The target is bacterial phosphopantetheine adenylyltransferase.

Target sequence: MKIIYPGSFDPMTLGHLDILTRASNLFDEVLVVVAQNAEKQYLFTPDERVALIKQSCSTLNNISVHQTDGLIVDFAKQHGTKLILRSARNSHDMEFESQLAFMNRTLSPAIETLLMPCSPEFNNISSSLIKEIVQSGGDASRFLPTPVMQALAQKLRG

Starting minibinder sequence: NRYGRYGVEIYRARDASGDYVYFIFFYDDDDDDYYDAFHVILPGSASEEEAEERVEAAIEDRLRR

This is the structural model for those sequences.
């Protein structure tokens, strides 16, 4: 059974890695998909994000990393998959994820979304907090895989 | 599109009953987290002008909350 795990991953955090690791133990294959949203500014290019995910997940043997600038439901059709994995930290995330799942199912009725709760130790990770810590010279290693911490420090401090 | 400090994504899909569902997602440019999301359902017979007007009004109403 294949499942797609889409996200911006800008960058991948230990919260994302926790979800991916748990999914890799439940499914035969997990397709990690770096998605681009035309209305959103990204810190890392799609290629950079793919590379960082691969470096962070080298011990997982049943994942593959992809990118798309189109709809995730179209990616799912192209790869013969029907399941989308999303995660939620809190009730606010659940409300947003419900709208996204409804949209995807309306666009492609065969698609189903599974929601995995974040582990409690990762519920307070946000990309904005991480960027702030690193820009001030702080240590964000408790939130980030090591390759991601190094890349983020280089990107933000130059 | 932008509405104040928010970036807005709007998607349209046709449901099984022939109505249009407009999905609206809000995010903050200074944060890669999203802020809010909702949808509006309009009859398939609605004109393009009527749909734009209704969707715009719904976005403005949501942002006032």
């Amino acid at each position: 059974m294949k499942i797609i795990y889409p996200g911006s991953f800008d960058p991948m955090t230990l919260g994302h890695l926790d979800i991916l690791t748990r999914a890799s133990n439940l499914f035969d294959e997990v397709l990690v998909v770096v998605a681009q949203n035309a209305e959103k500014q990204y810190l890392f290019t799609p290629d950079e994000r793919v590379a960082l995910i691969k470096q962070s997940c080298s011990t997982l043997n049943n994942i593959s990393v992809h990118q798309t600038d189109g709809l995730i439901v179209d990616f799912a059709k192209q790869h013969g998959t029907k399941l989308i994995l999303r995660s939620a930290r809190n009730s606010h995330d659940m409300e947003f994820e419900s709208q996204l799942a409804f949209m995807n199912r309306t666009l492609s009725p065969a698609i189903e979304t599974l929601l995995m709760p974040c582990s409690p130790e990762f519920n307070n990770i946000s990309s904005s907090l991480i960027k702030e810590i690193v820009q001030s010279g702080g240590d964000a290693s408790r939130f980030l895989p090591t390759p991601v911490m190094q890349a983020l420090a280089q990107k933000l401090r130059g | 599109n932008r509405y104040g400090r928010y970036g807005v994504e709007i998607y349209r899909a046709r449901d099984a009953s022939g109505d249009y569902v407009y999905f609206i997602f809000f995010y903050d440019d200074d944060d890669d987290d999203y802020y809010d999301a909702f949808h509006v359902i309009l009859p398939g017979s609605a004109s393009e002008e009527e749909a734009e007007e209704r969707v715009e009004a719904a976005i403005e109403d949501r942002l006032r909350r």

All structures and binding effects here are computed predictions, not experimental measurements.

## Variant 1: A37L

Problem: What does A37L do in the binder's fourth strand?

Solution: Predicted binding is weaker. A37 packs against target F96 and Q99, and leucine also reaches L100, but binder F25 loses Q99. The larger side chain may crowd this helical surface. The starting design remains the current lead, which changes only when a variant improves on it.

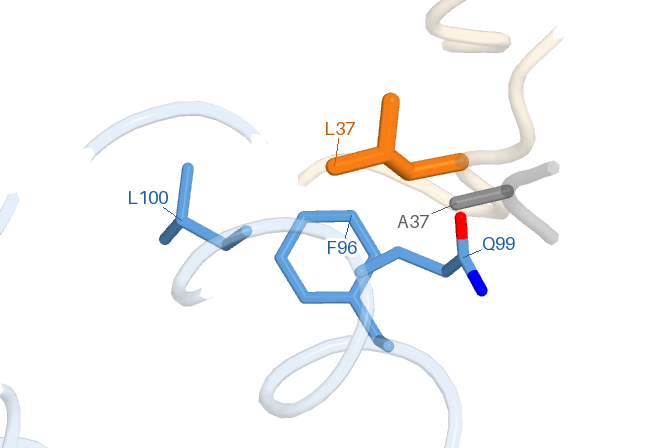
A37L with target F96, Q99 and L100, showing the old side chain in gray, the new in orange and target residues in blue. In every panel, a dashed line is a polar contact in that particular model; the text goes by what most predictions agree on, which may be fewer bonds.

## Variant 2: D36L

Problem: How does D36L fare one position earlier?

Solution: Computed binding goes down. D36 grazes target F96, whereas leucine makes no consistent contact. The added hydrophobic surface apparently finds no partner.

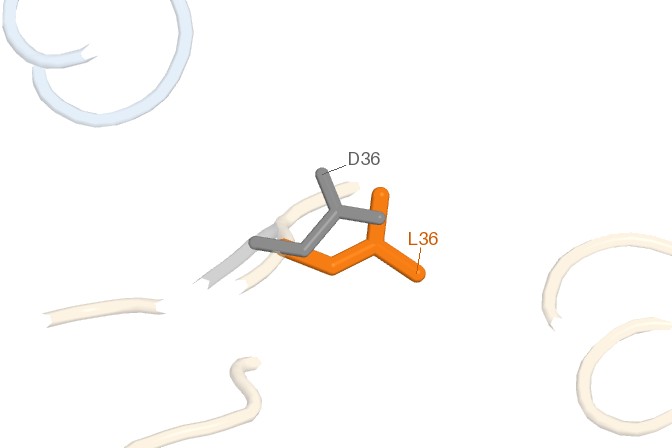
D36L, with no target residue near enough to draw.

## Variant 3: F25E

Problem: What follows from F25E in the third strand?

Solution: Predicted binding is far weaker, and the binder can no longer be placed reliably. F25 lies against target F96, Q99, L100 and M103. Burying a charge on this mostly nonpolar patch is probably costly.

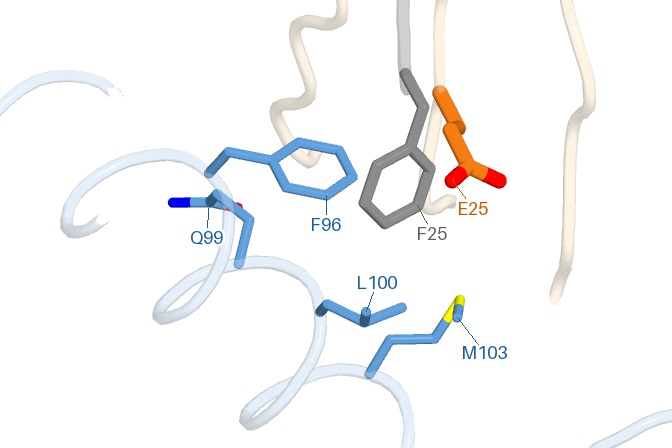
F25E with target F96, Q99, L100 and M103.

## Variant 4: F38I

Problem: What is the effect of F38I in the fourth strand?

Solution: It is predicted to be beneficial and gives the new current lead. Both side chains only brush target Q99, but binder Y35 gains hydrogen bonds to target R89 and D93 and packs against H92. Isoleucine suits strands and may act indirectly by settling the preceding loop.

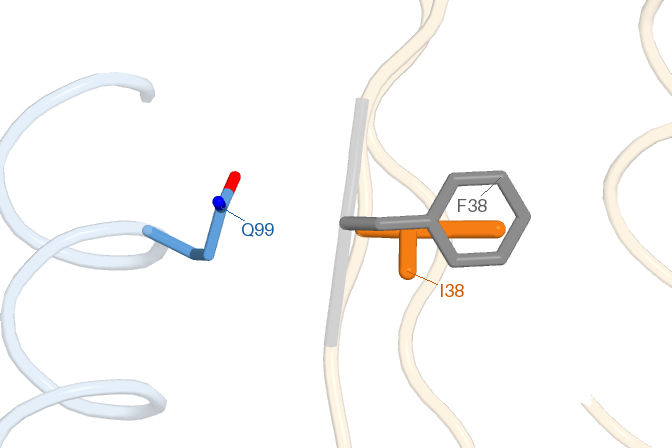
F38I with target Q99.

## Variant 5: Y35L

Problem: How does Y35L in that loop compare with the current lead?

Solution: The variant is predicted to bind more weakly. Leucine keeps the backbone hydrogen bond to target H92 but loses tyrosine's bonds to R89 and D93 and its packing on H92 and F96. Binder D32 and D33 also release target K131 and S128, suggesting that Y35 helps position the loop.

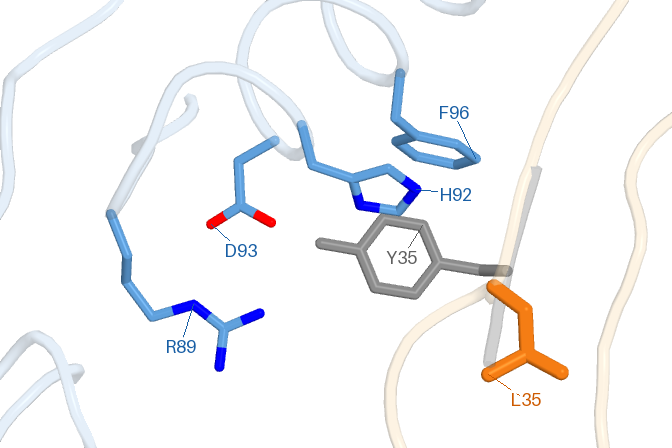
Y35L with target R89, H92, D93 and F96.

## Variant 6: D33E

Problem: What happens when D33E lengthens an acidic loop residue?

Solution: The substitution is predicted to be neutral and is not kept. A hydrogen bond to target S128 gives way to a salt bridge with R89, apparently an even trade.

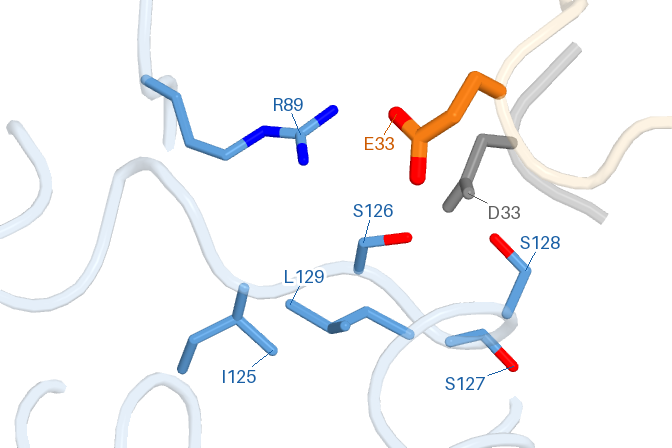
D33E with target R89 and I125 through L129.

## Variant 7: A37L

Problem: What does A37L do with F38I now in place?

Solution: Computed binding goes down sharply. Leucine again adds target L100 to F96 and Q99, but binder Y11, D33 and Y35 lose contacts with target L71, S128 and R89, respectively. Both backgrounds suggest that extra bulk here disturbs the wider fit.

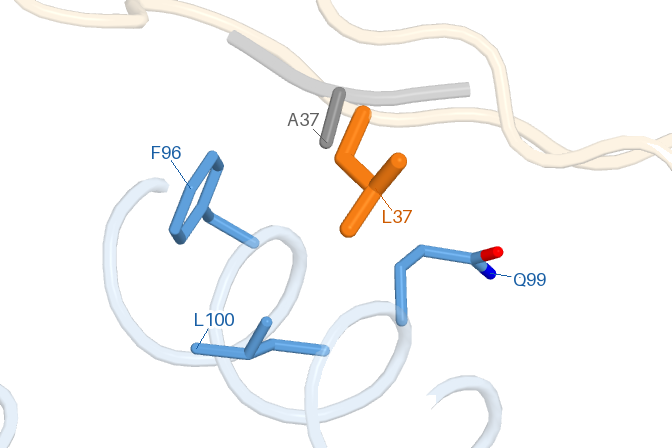
A37L with target F96, Q99 and L100.

## Variant 8: S17D

Problem: How does S17D fare in the loop between the second and third strands?

Solution: Predicted binding is much weaker, with no reliable placement of the binder. S17 has no persistent target contact, so the contacts do not explain the loss.

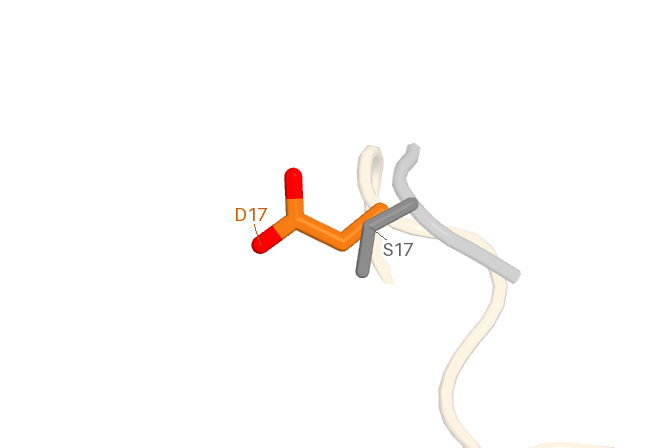
S17D laid onto the earlier design's pose, with no target residue near enough to draw.

## Variant 9: D36F

Problem: What comes of the aromatic substitution D36F?

Solution: It is predicted to be deleterious. Phenylalanine only skims target H92 and F96, while binder Y35 loses its R89 bond and H92 packing. Like leucine, it seems to gain too little contact to justify replacing aspartate.

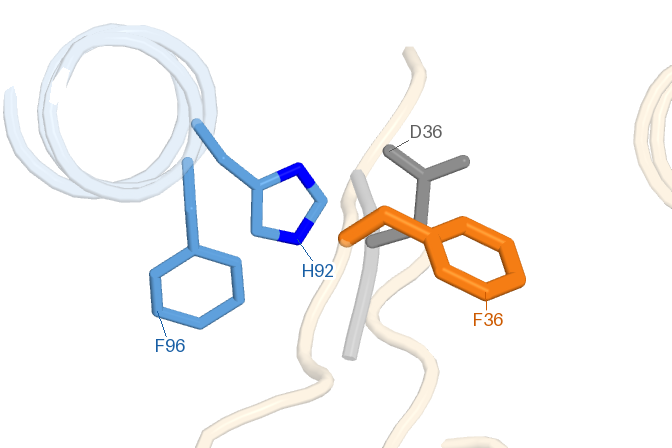
D36F with target H92 and F96.

## Variant 10: H39F

Problem: What does H39F do in the fourth strand?

Solution: Computed binding goes down steeply, and the binding pose becomes uncertain. H39 hydrogen-bonds to target Q99 and packs against F102. Phenylalanine cannot make that bond, so the ring's polarity probably matters.

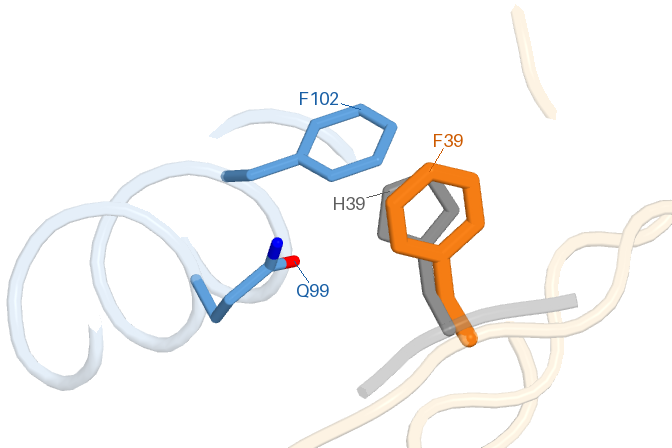
H39F with target Q99 and F102.

## Variant 11: E9K

Problem: How does the charge reversal E9K in the second strand fare?

Solution: The variant is predicted to bind far more weakly. E9 hydrogen-bonds to and packs against target N37, though it sits near the like-charged E39. Lysine hardly touches either, and binder D33 and Y35 lose their bonds to target S128 and R89. This wider disturbance may outweigh any relief of repulsion.

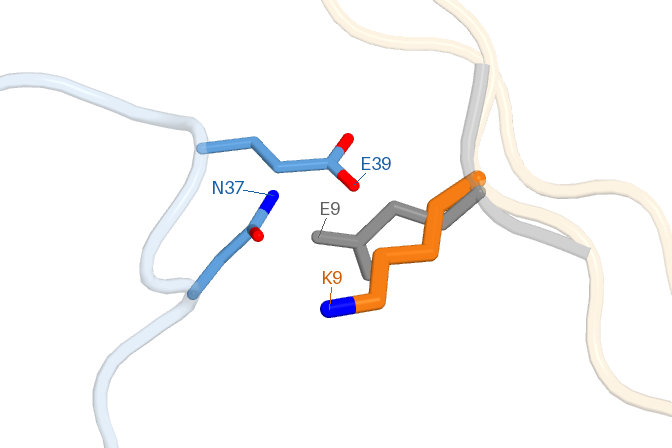
E9K with target N37 and E39.

## Variant 12: Y35F

Problem: What happens when Y35F removes just a hydroxyl?

Solution: Predicted binding is weaker. Like leucine, phenylalanine keeps only the backbone bond to target H92. The bonds to R89 and D93 go along with the ring packing, suggesting that the hydroxyl holds the ring in place.

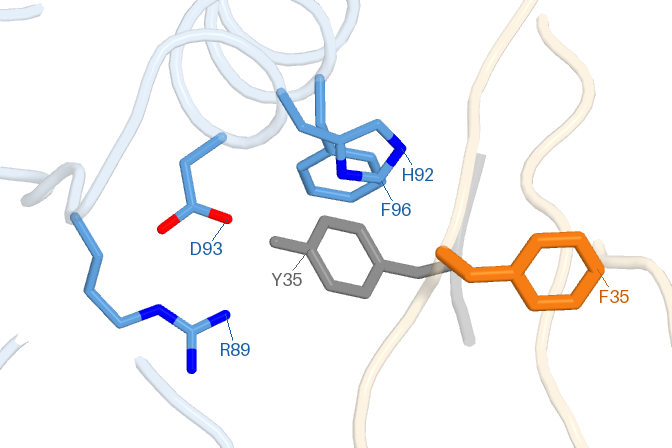
Y35F with target R89, H92, D93 and F96.

## Variant 13: I38A

Problem: What results from shrinking a fourth-strand residue with I38A?

Solution: It is predicted to be strongly deleterious. The marginal contact with target Q99 persists, but binder Y35 loses its R89 bond and H92 packing, and D33 releases target S128. Isoleucine's branched side chain probably supports the binder's own structure.

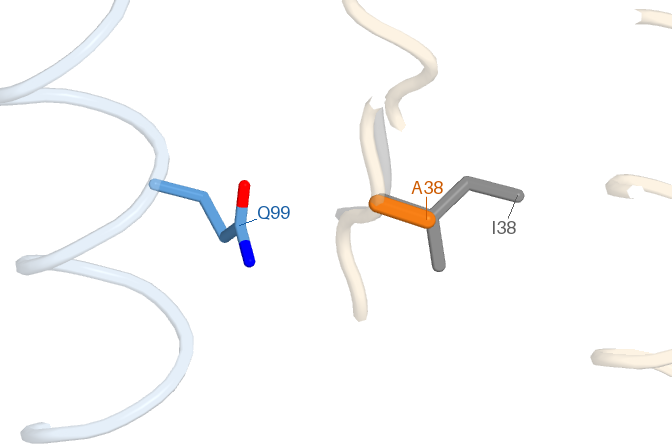
I38A with target Q99.

## Variant 14: Y27W

Problem: What is the effect of Y27W in the third strand?

Solution: Computed binding goes up, and this becomes the current lead. Tyrosine only grazes target N37 and E39, whereas tryptophan packs against both and K40. Binder R2 and D29 also gain hydrogen bonds to the backbone of target E39 and Q41. The broader ring seems to span this target loop better.

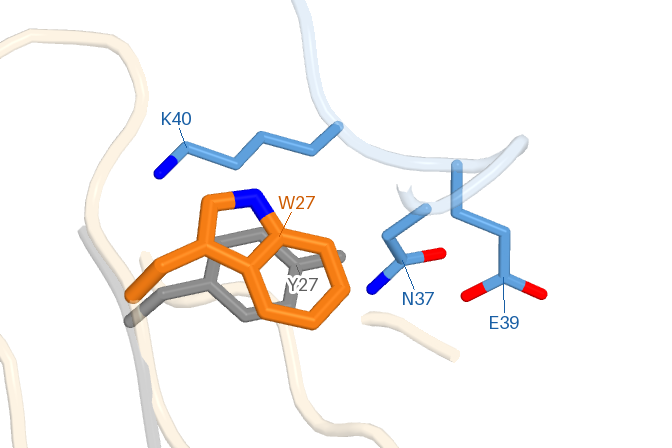
Y27W with target N37, E39 and K40.

## Variant 15: Y11Q

Problem: How does Y11Q fare in the second strand?

Solution: Predicted binding is stronger, so Y11Q joins the current lead. Tyrosine packs against target L71 and M103; glutamine keeps M103 and exchanges L71 for L107. Its slimmer, flexible side chain may fit better along the helix despite its polar tip.

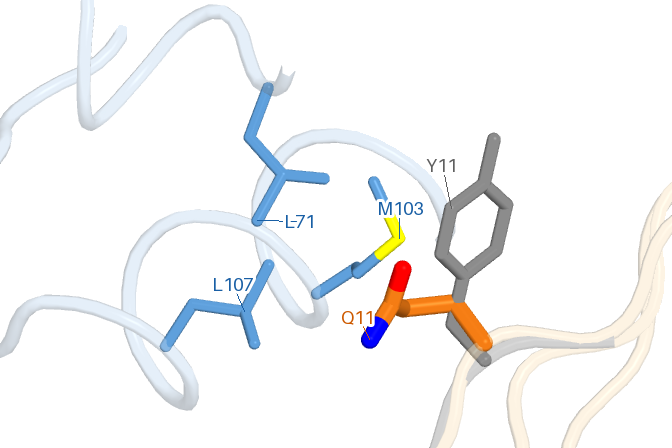
Y11Q with target L71, M103 and L107.

## Variant 16: R12H

Problem: What does R12H do next door?

Solution: The variant is predicted to bind more weakly. Either residue makes only glancing contact with target L107, but binder Q11 loses L107 and A13 loses target T106. Arginine may help keep this strand aligned.

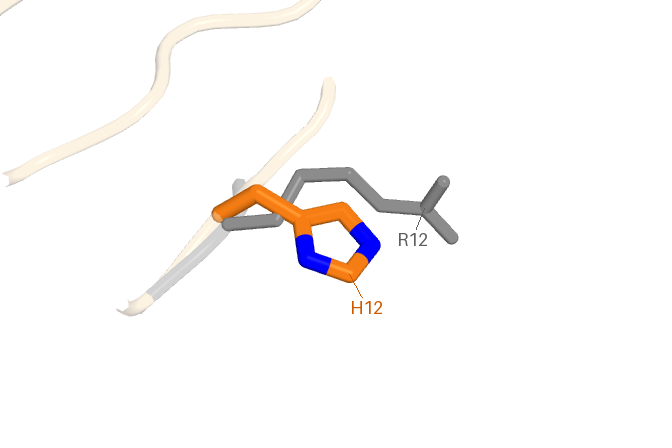
R12H, with no target residue near enough to draw.

## Variant 17: F23M

Problem: What follows from F23M in the third strand?

Solution: Computed binding goes down substantially. F23 packs against target F102, M103 and T106, while methionine meets M103 and L107. The binder shifts, and its Q11 loses its packing. A rigid ring appears to seat the sheet better than a flexible chain.

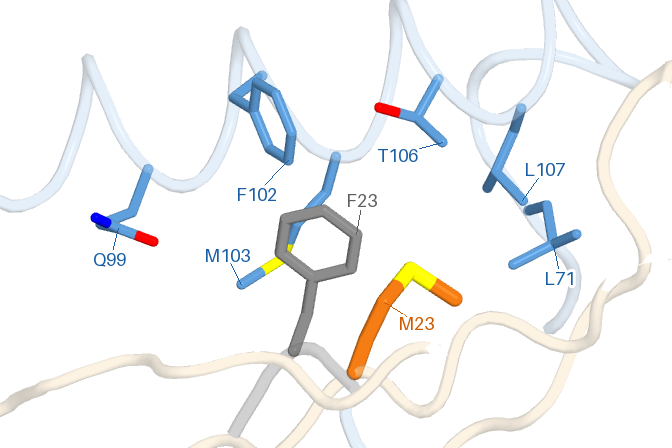
F23M with target L71, Q99, F102, M103, T106 and L107.

## Variant 18: E9L

Problem: How does E9L compare with the current lead?

Solution: Predicted binding is essentially unchanged, and E9L is not adopted. In this background, glutamate and leucine both just brush target N37. The acid seems dispensable here, so the earlier loss may reflect lysine itself or the different background.

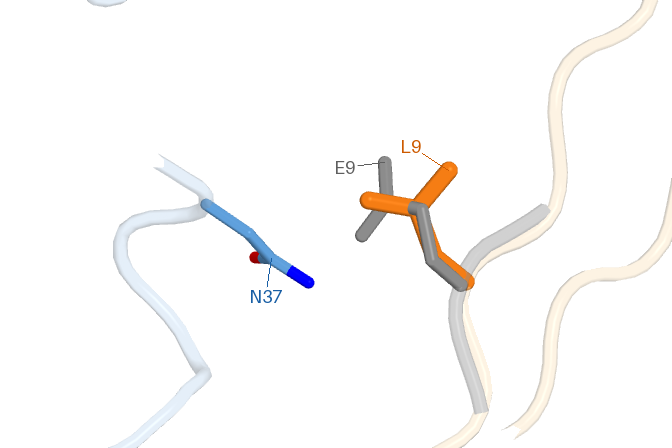
E9L with target N37.

## Variant 19: D32N

Problem: What happens when D32N removes a loop charge?

Solution: It is predicted to be highly deleterious. D32 forms a salt bridge with target K131 and hydrogen-bonds to S127. Asparagine instead bonds to the backbone of target Q41, which binder D29 releases. The charge probably anchors the loop near K131.

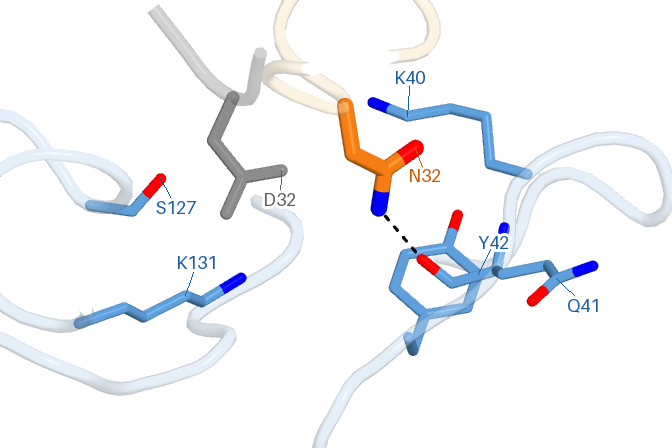
D32N with target K40, Q41, Y42, S127 and K131.

## The final design

The best design carries Y11Q+Y27W+F38I and is predicted to bind far more tightly than the start, with a confidently modelled interface.

Final sequence: NRYGRYGVEIQRARDASGDYVYFIFFWDDDDDDYYDAIHVILPGSASEEEAEERVEAAIEDRLRR

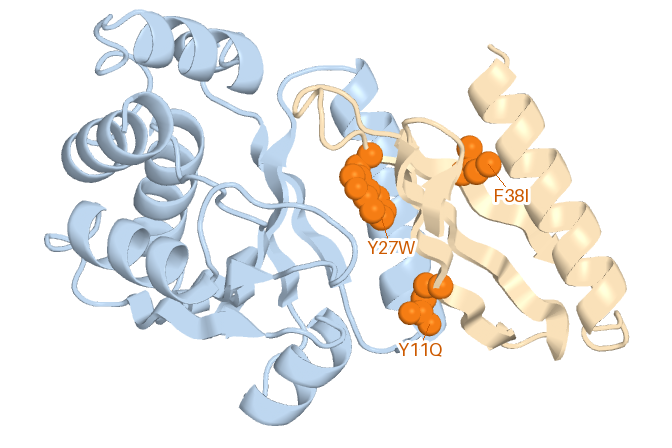
The final complex, with the target pale blue, the binder pale orange and side chains that differ from the start as orange spheres.

## What the target wants

On the target helix from F96 to L107, the predictions favor aromatic rings at binder positions 23 and 25, a small alanine at 37, glutamine over tyrosine at 11, and a histidine at 39 that hydrogen-bonds to Q99. Binder A13 and V21 also pack here but were not varied.

Around that patch, they favor tryptophan at 27 against the target's N37–K40 loop, tyrosine at 35 for target R89 and D93, and aspartate at 32 for target K131. Either acid serves at 33. Binder I38, R12 and S17 are worth keeping despite having little or no target contact.

The predictions disfavor a charge at 25, methionine at 23, hydrophobic replacements at 36, bulk at 37 and lysine at 9, along with removing the charge at 32 or the hydrogen-bonding groups at 35 and 39.